The target was a plasmid stabilization protein from Alphaproteobacteria. Its binding site combined a strand running from A4 to V7, a helical surface from R9 to R23, a second helical surface from R39 to F47, and loop residues including P2 and W82.

Target sequence: MPHALIVSRPAADDIASAARWLRQPGSGQTASQRLKLIRRAITDLQFSPLMWPIGDHPGVRERPVRGYRILYTFAPSNTGSWGTVTVLRVFGPGQDRSDL

The binder was an 82-residue minibinder that began as: DKEIVELQRLVLLGDNFKEALKKAKDFKKNHPNASKYKEILENLIQLAEVFEGEIEDEDEKEAMEEFIELLRGMISGISSSQ

A model of the two together, with the target as the first chain:
């Protein structure tokens, strides 16, 4: 059963910034593929939120995708069927991870 | 539950708001009381508004605007019952 997905405002801004960077002329099909994979990886967390390990921050899991890292949390429900995945940030290559 | 997940997927992929609009209309039809989805619907509007600057196709932009308005209408209906 898929879980609820909430994308925080900082994470939404991160995704929009990645889209603008990856759509610049000269980026080609590889950049477009990377953006598509990042967005798909976010949606996939609704089905497998526990598959990726806790990273540098307590309670925050990290999924790597093509040089980006999706930082998220998962809160299971007391009934066990409708938990919530919250995407906190989508960091690109070399971005400072200390600011959540 | 599968319907809201598909809406979230379509908005996050951001490349087919005509389909997102179609699915949102079906969602509204199938969920006349959508109160348990209020936070998700609010988040979908936020995502669509953030991604608005990325849409170059005028037909897709119109579909996104209709999508946002439809979701705002559903949320307004929930709020009036509180």
């Amino acid at each position: 059963m898929p879980h609820a997905l909430i994308v925080s405002r900082p994470a939404a801004d991160d995704i929009a910034s990645a889209a603008r960077w990856l759509r610049q002329p000269g980026s080609g099909q590889t950049a477009s593929q990377r953006l598509k994979l990042i967005r798909r990886a976010i949606t996939d967390l609704q089905f497998s939120p526990l598959m990726w390990p806790i990273g540098d921050h307590p309670g925050v899991r990290e999924r790597p995708v093509r040089g980006y890292r999706i930082l998220y949390t998962f809160a299971p429900s007391n009934t066990g069927s409708w938990g919530t995945v919250t995407v906190l940030r989508v960091f690109g290559p070399g971005q400072d991870r200390s600011d959540l | 539950d599968k319907e809201i997940v598909e809406l979230q997927r379509l908005v996050l992929l951001g490349d087919n708001f005509k389909e997102a609009l179609k699915k949102a209309k079906d969602f509204k039809k199938n969920h006349p009381n959508a109160s348990k989805y209020k936070e998700i619907l609010e988040n979908l509007i936020q995502l669509a508004e953030v991604f608005e600057g990325e849409i170059e196709d005028e037909d897709e932009k119109e579909a996104m605007e209709e999508f946002i308005e439809l979701l705002r209408g559903m949320i307004s209906g929930i709020s009036s019952s509180q």

All structures and outcomes here come from computed predictions, not from measurements.

The starting binder met the target mainly through two helices. Helix 1 lay against target L5 and the R39 to F47 surface, while helix 3 ran from target I6 and V7 past A12 and I15 to R23. Each variant was made from the best design so far, called the parent, and compared with it.

The first variant was L47P/E54D, and relative to the parent, predicted binding deteriorated sharply. Binder L47 had rested on target V7 and A12, and binder E54 had touched target A19 and formed a salt bridge with R23. The variant could not be placed reliably on the target. Proline probably disrupted helix 3, and aspartate has less reach than glutamate, but the two effects could not be separated.

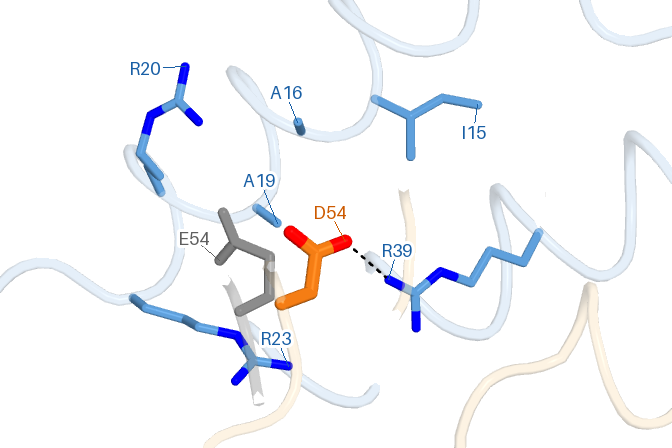
Binder E54D near target A19, R23 and R39, with the old side chain gray, the new one orange and target residues blue. Throughout, dashed lines are the polar contacts of just the one model drawn; the description keeps to bonds found in a majority of the models.

With Q8N, the modelled association improved greatly. The binder's glutamine had hydrogen-bonded to target Q46 and the backbone of target L5. Asparagine, one carbon shorter, gave up those bonds but stayed against L5, and binder I40 gained contact with target A4. The shorter side chain may have let the binder settle better against the strand, a reminder that more hydrogen bonds need not mean a better fit. This variant became the parent.

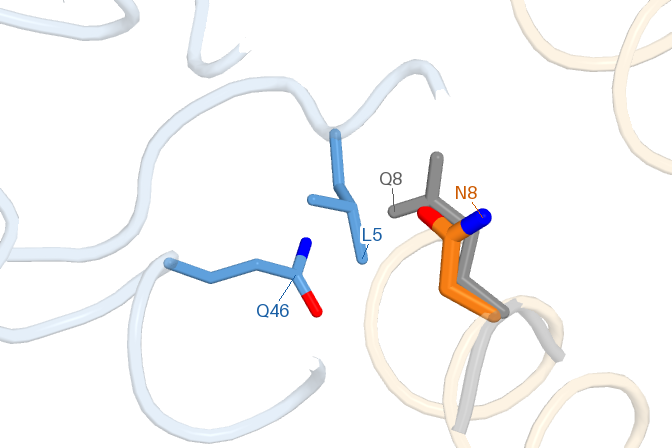
Binder Q8N beside target L5 and Q46.

Carrying E39K/L47F, the binder was predicted to attach far less firmly. Binder E39 had lain against target I6, which the lysine only grazed. The new F47 kept target V7 and A12 and reached I15, but binder V50 lost target R9, and binder E54 lost a salt bridge with target R39. The larger ring may have displaced helix 3, although the charge reversal could also have been responsible.

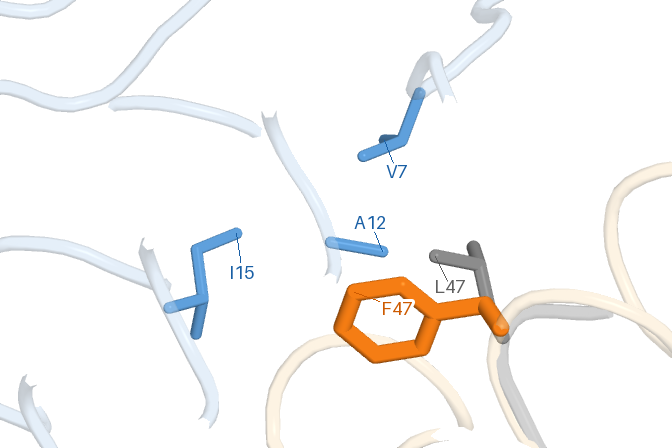
Binder L47F with target V7, A12 and I15.

Next came R9K, and predicted binding remained about level with the parent's. At binder position 9, lysine leaned on target T43 as arginine had. Both are long and positively charged, which probably made them interchangeable here. The parent kept its arginine.

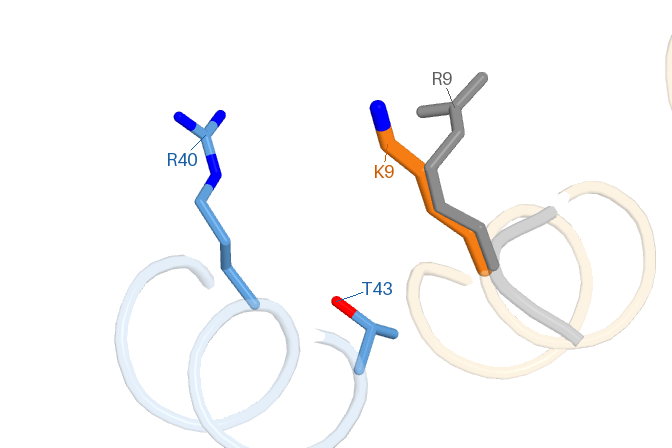
Binder R9K near target R40 and T43.

With R9M, the computed association deteriorated greatly. Methionine still touched target T43, while binder F51 gained target A16 and binder E54 traded its salt bridge with target R39 for one with R20. Set beside the lysine result, this suggested that a charged tip mattered at binder position 9, though the local contacts did not show why.

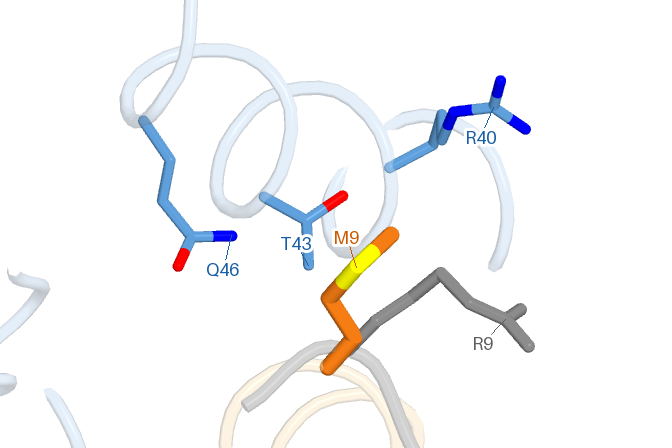
Binder R9M with target R40, T43 and Q46.

Carrying L12M/S80A, the binder was expected to attach more firmly. Binder M12 kept the leucine's backbone hydrogen bond to target R39 and its contacts with I42 and T43, and added packing against R39. A flexible methionine can lie along the nonpolar stem of an arginine. Binder position 80, in helix 4, had no lasting target contact before or after, but alanine favors helices and might have steadied the fold. Neither mutation could be credited alone, and both passed into the new parent.

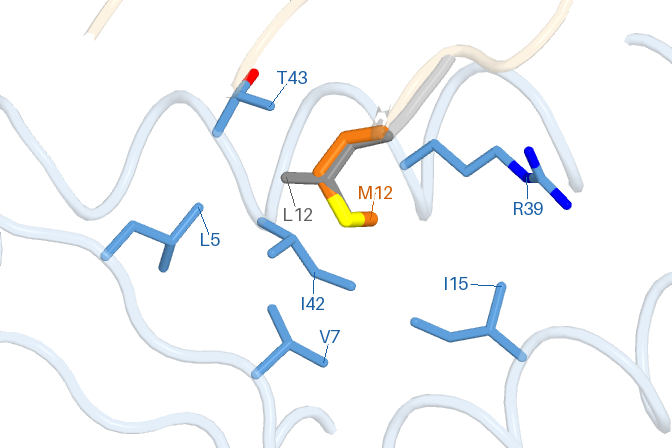
Binder L12M among target R39, I42 and T43.

For R9N/L47E, predicted binding fell far below the parent's. Binder R9 had contacted target T43, and binder L47 target V7, but the variant gave no trustworthy arrangement of the complex. Burying a carboxylate against valine is costly, and removing the charge at binder position 9 may have added to the damage.

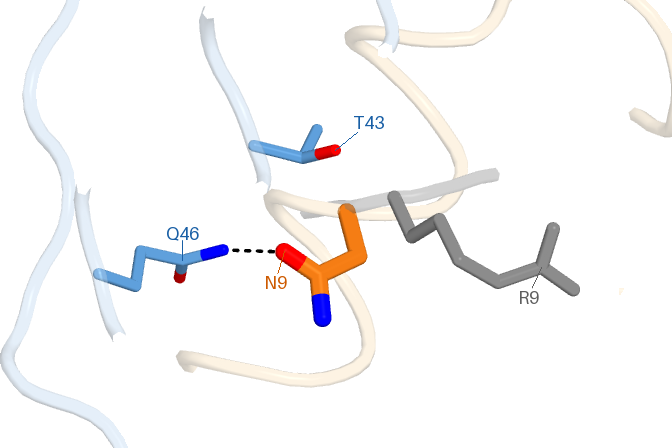
Binder R9N near target T43 and Q46.

With D15A, the modelled association weakened. Binder D15, in a loop, had only brushed target K36. Alanine made no stable target contact, and binder R9 lost its hold on target T43. The aspartate may have supplied a loose attraction to the lysine or helped to position helix 1.

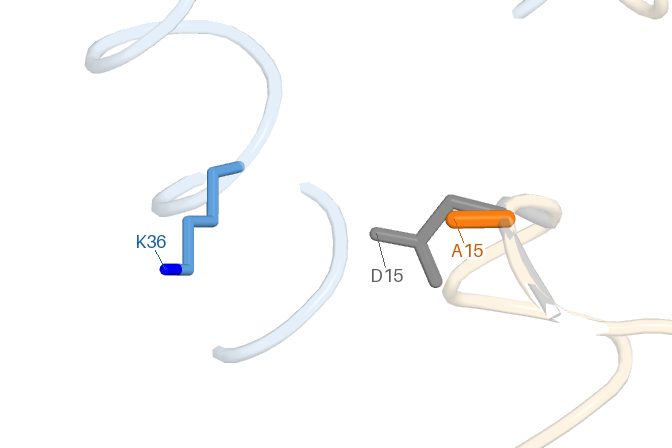
Binder D15A and target K36.

Carrying Q46D/F51D, the binder was predicted to hold far less firmly. Binder Q46 had lain along target R9, whereas D46 sat near the like charge of target D13. Binder position 51 exchanged nonpolar contact with target I15 for a salt bridge with target R39. The whole binder shifted, and its D1 and I4 left target W82. The new salt bridge apparently could not make up for repulsion and lost packing.

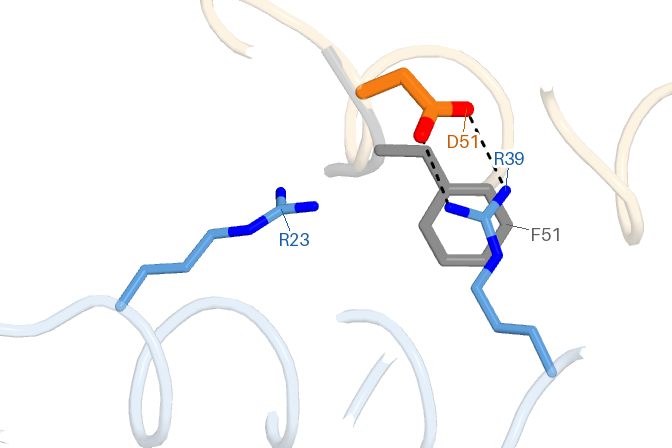
Binder F51D near target R23 and R39, with the old binder laid onto the new pose.

The next variant, M12V, left predicted binding essentially unchanged. Valine preserved the backbone hydrogen bond to target R39 and the packing against R39, I42 and T43. Binder L13 gained contact with target R39 and R40, and binder N8 bonded to the backbone of target L5. A smaller nonpolar residue seemed sufficient here, but the parent retained M12.

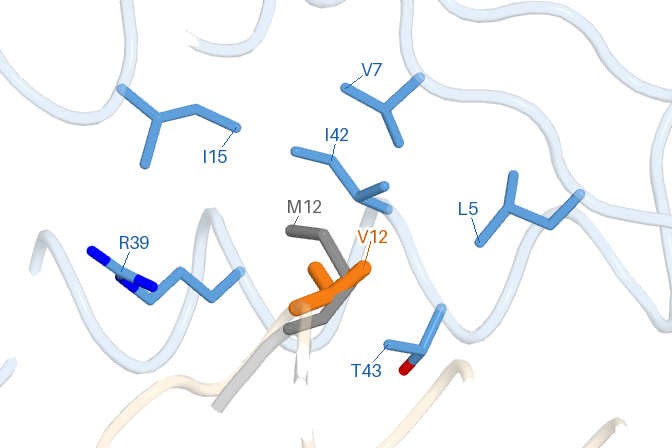
Binder M12V facing target R39, I42 and T43.

With M12I/F51I, the computed association deteriorated sharply. Binder I12 kept the methionine's packing partners and added target L5, but lost the backbone bond to target R39. Binder I51 made no steady contact where phenylalanine had met target I15, and binder N8 came away from target L5. Since the similarly branched valine had been tolerated at position 12, losing the ring was the likelier cause, though this pair could not prove it.

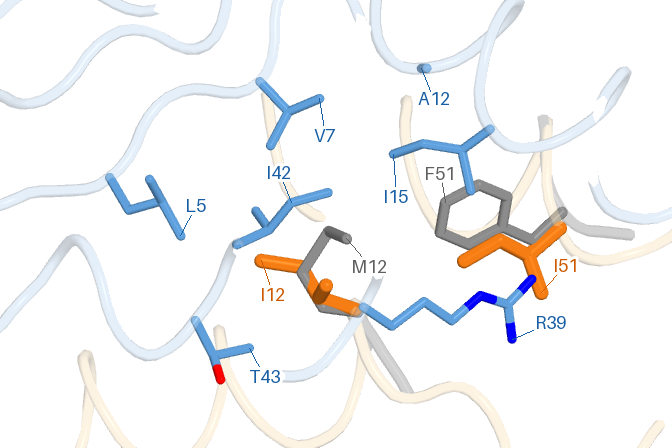
Binder M12I/F51I with target L5, I15, R39, I42 and T43.

Carrying Q46M/I75V, the binder was predicted to attach more firmly. Binder M46 kept the glutamine's contact with target R9 and extended to A12, plausibly because a nonpolar chain suited the arginine's stem and the alanine's methyl group. Binder L13 lost its backbone bond to target R39, and binder I40 its packing against target A4. Binder position 75, in helix 4, had no persistent target contact in either form, but an effect through the fold remained possible. Both mutations were carried into the parent.

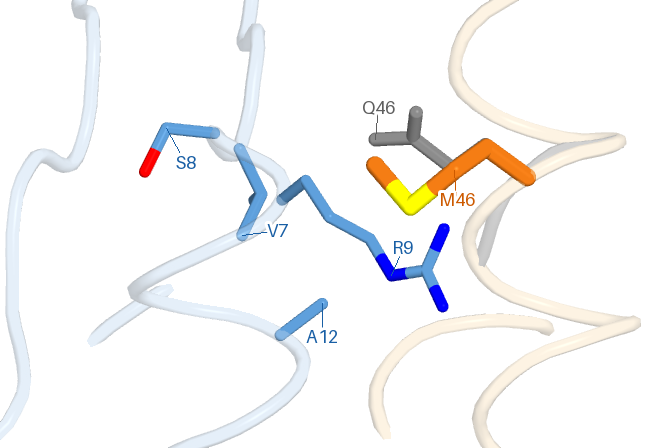
Binder Q46M beside target V7, S8, R9 and A12.

For N43Y/F51Y, predicted binding dropped steeply from the parent's. Binder N43 had touched target I6 and hydrogen-bonded to the backbone of V7, while binder F51 had met target I15. No dependable binding position emerged for the variant. A small amide suits an exposed strand edge, where tyrosine may have been too bulky, and the added hydroxyl at position 51 may have been unwelcome beside target I15.

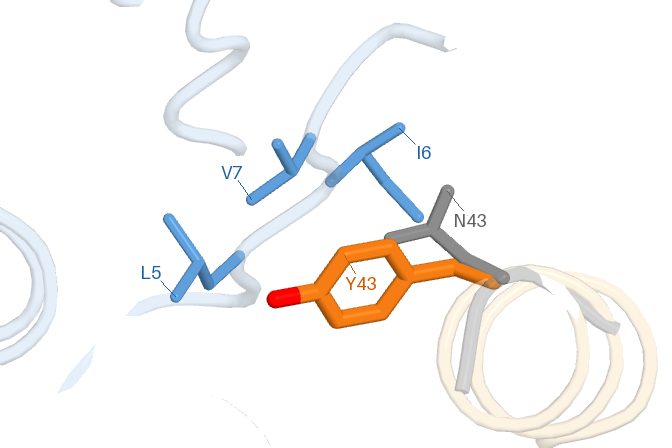
Binder N43Y near target L5, I6 and V7, with the variant laid onto the earlier design's pose.

With N8D/L47F, the modelled association became much weaker. Binder D8 stayed against target L5 and added hydrogen bonds to its backbone and to target Q46. Binder F47 reached beyond target V7 to A12 and I15. Yet binder I4 and V5 lost target W82, and binder E54 lost target A19. Both variants containing L47F thus gained contacts locally and lost them elsewhere, which suggested that the ring acted as a wedge, although it was never tested alone.

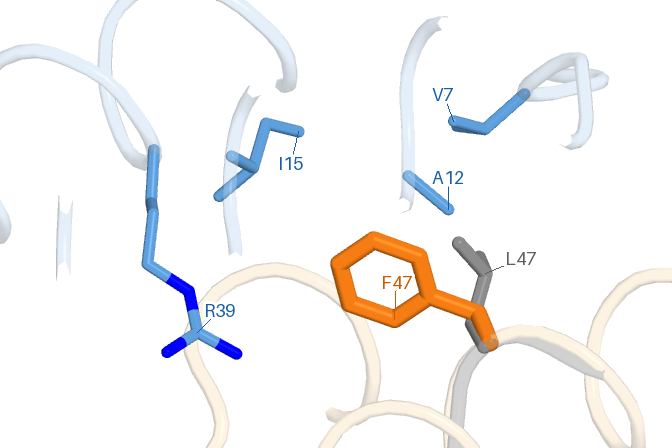
Binder L47F among target V7, A12, I15 and R39.

Carrying F51L, the binder was expected to attach less firmly. Leucine kept target I15 and also touched A12, A16 and R39, and binder N8 gained hydrogen bonds. However, binder E54 lost both target A19 and its salt bridge with target R39. This single mutation showed a predicted preference for phenylalanine, perhaps because the ring kept that part of helix 3 well seated.

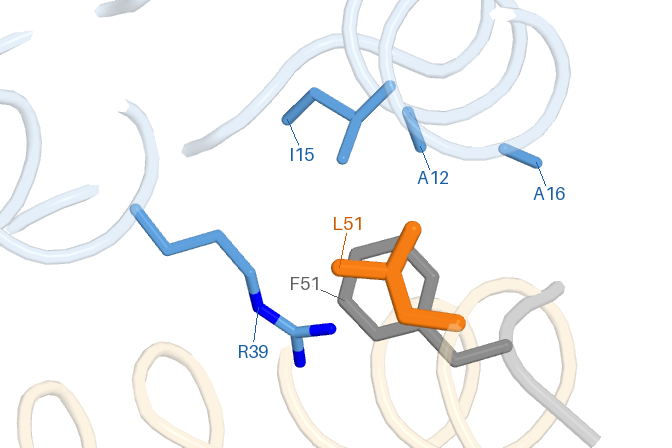
Binder F51L with target A12, I15, A16 and R39.

Next came M12L, and predicted binding stayed close to the parent's. The restored leucine kept the backbone bond to target R39 and the contacts with I42 and T43, and added V7. Binder L13 and I40 also recovered earlier contacts. Methionine therefore seemed dispensable in this setting, leaving open whether S80A had contributed to the earlier gain. The parent was unchanged.

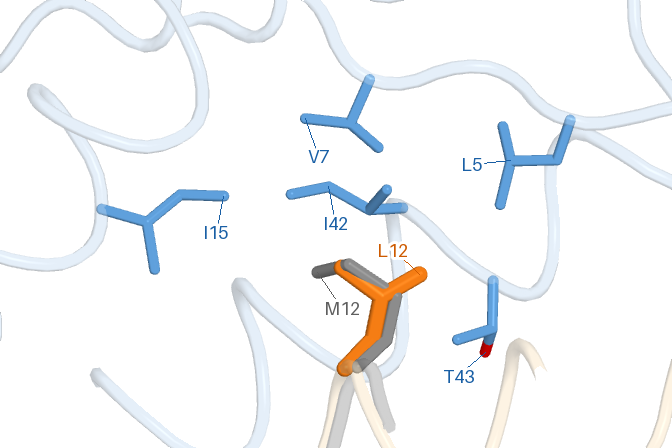
Binder M12L near target V7, I42 and T43.

With I40M/M46N, the computed association deteriorated greatly. Binder I40 had lightly touched target A4, I6 and W82, and methionine held none of them steadily. Binder N46 gave up target R9 and A12 and merely skimmed D13. The binder moved, and its D1 and I4 lost target W82. As with Q46D, a short polar residue at binder position 46 accompanied a shift, suggesting a need for length there, though each case included a second mutation.

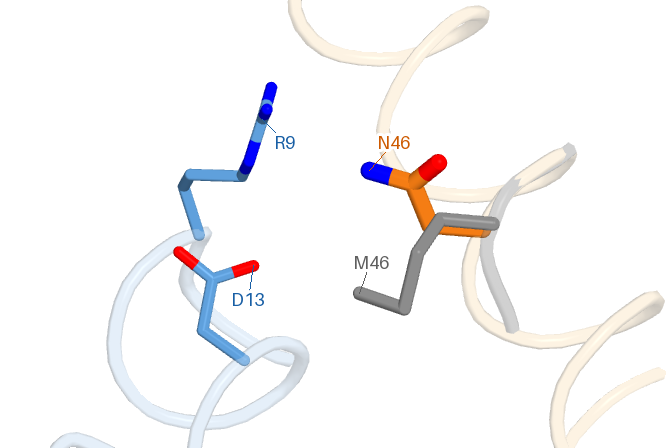
Binder M46N near target R9 and D13, with the old binder laid onto the new pose.

The best design overall was the parent established by Q46M/I75V, which carried Q8N/L12M/Q46M/I75V/S80A. Its interface was modelled with confidence, and its predicted binding was far better than the starting binder's.

Final sequence: DKEIVELNRLVMLGDNFKEALKKAKDFKKNHPNASKYKEILENLIMLAEVFEGEIEDEDEKEAMEEFIELLRGMVSGISASQ

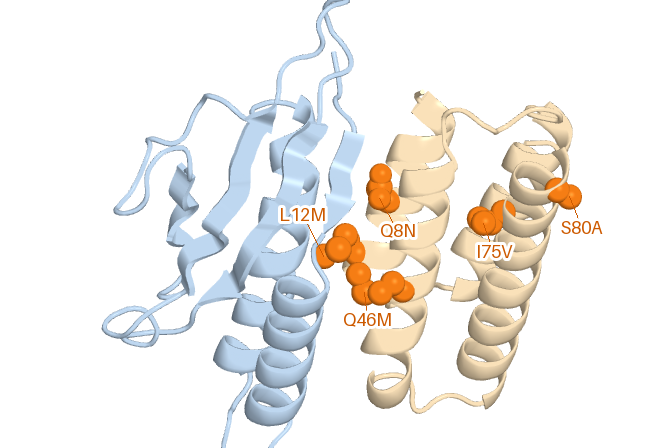
The whole final complex, with the target pale blue, the binder pale orange and side chains that differ from the start as orange spheres.

The predictions favored a binder with both interface helices seated along their length. On helix 1, they favored asparagine over glutamine at position 8 against target L5, arginine or lysine at 9 against target T43, and a nonpolar methionine, leucine or valine at 12 against target I42 and T43. Binder D1, I4 and V5 covered target W82 in the best design, and aspartate was preferred to alanine at binder position 15.

On helix 3, the clearest preference was for phenylalanine at 51 against target I15. More tentatively, because the evidence came from paired mutations, the predictions favored glutamate at 39 and asparagine at 43 along the target strand, methionine at 46 across target R9 and A12, leucine at 47 on target V7, and glutamate at 54 within reach of target R23 and R39. They disfavored variants with short polar residues at binder position 46, proline, charge or an aromatic ring at 47, bulk at 43, or no positive charge at 9. New hydrogen bonds or local contacts were no guarantee of better predicted binding, especially when the binder lost its grip on target W82 or its E54 lost the salt bridge with target R39.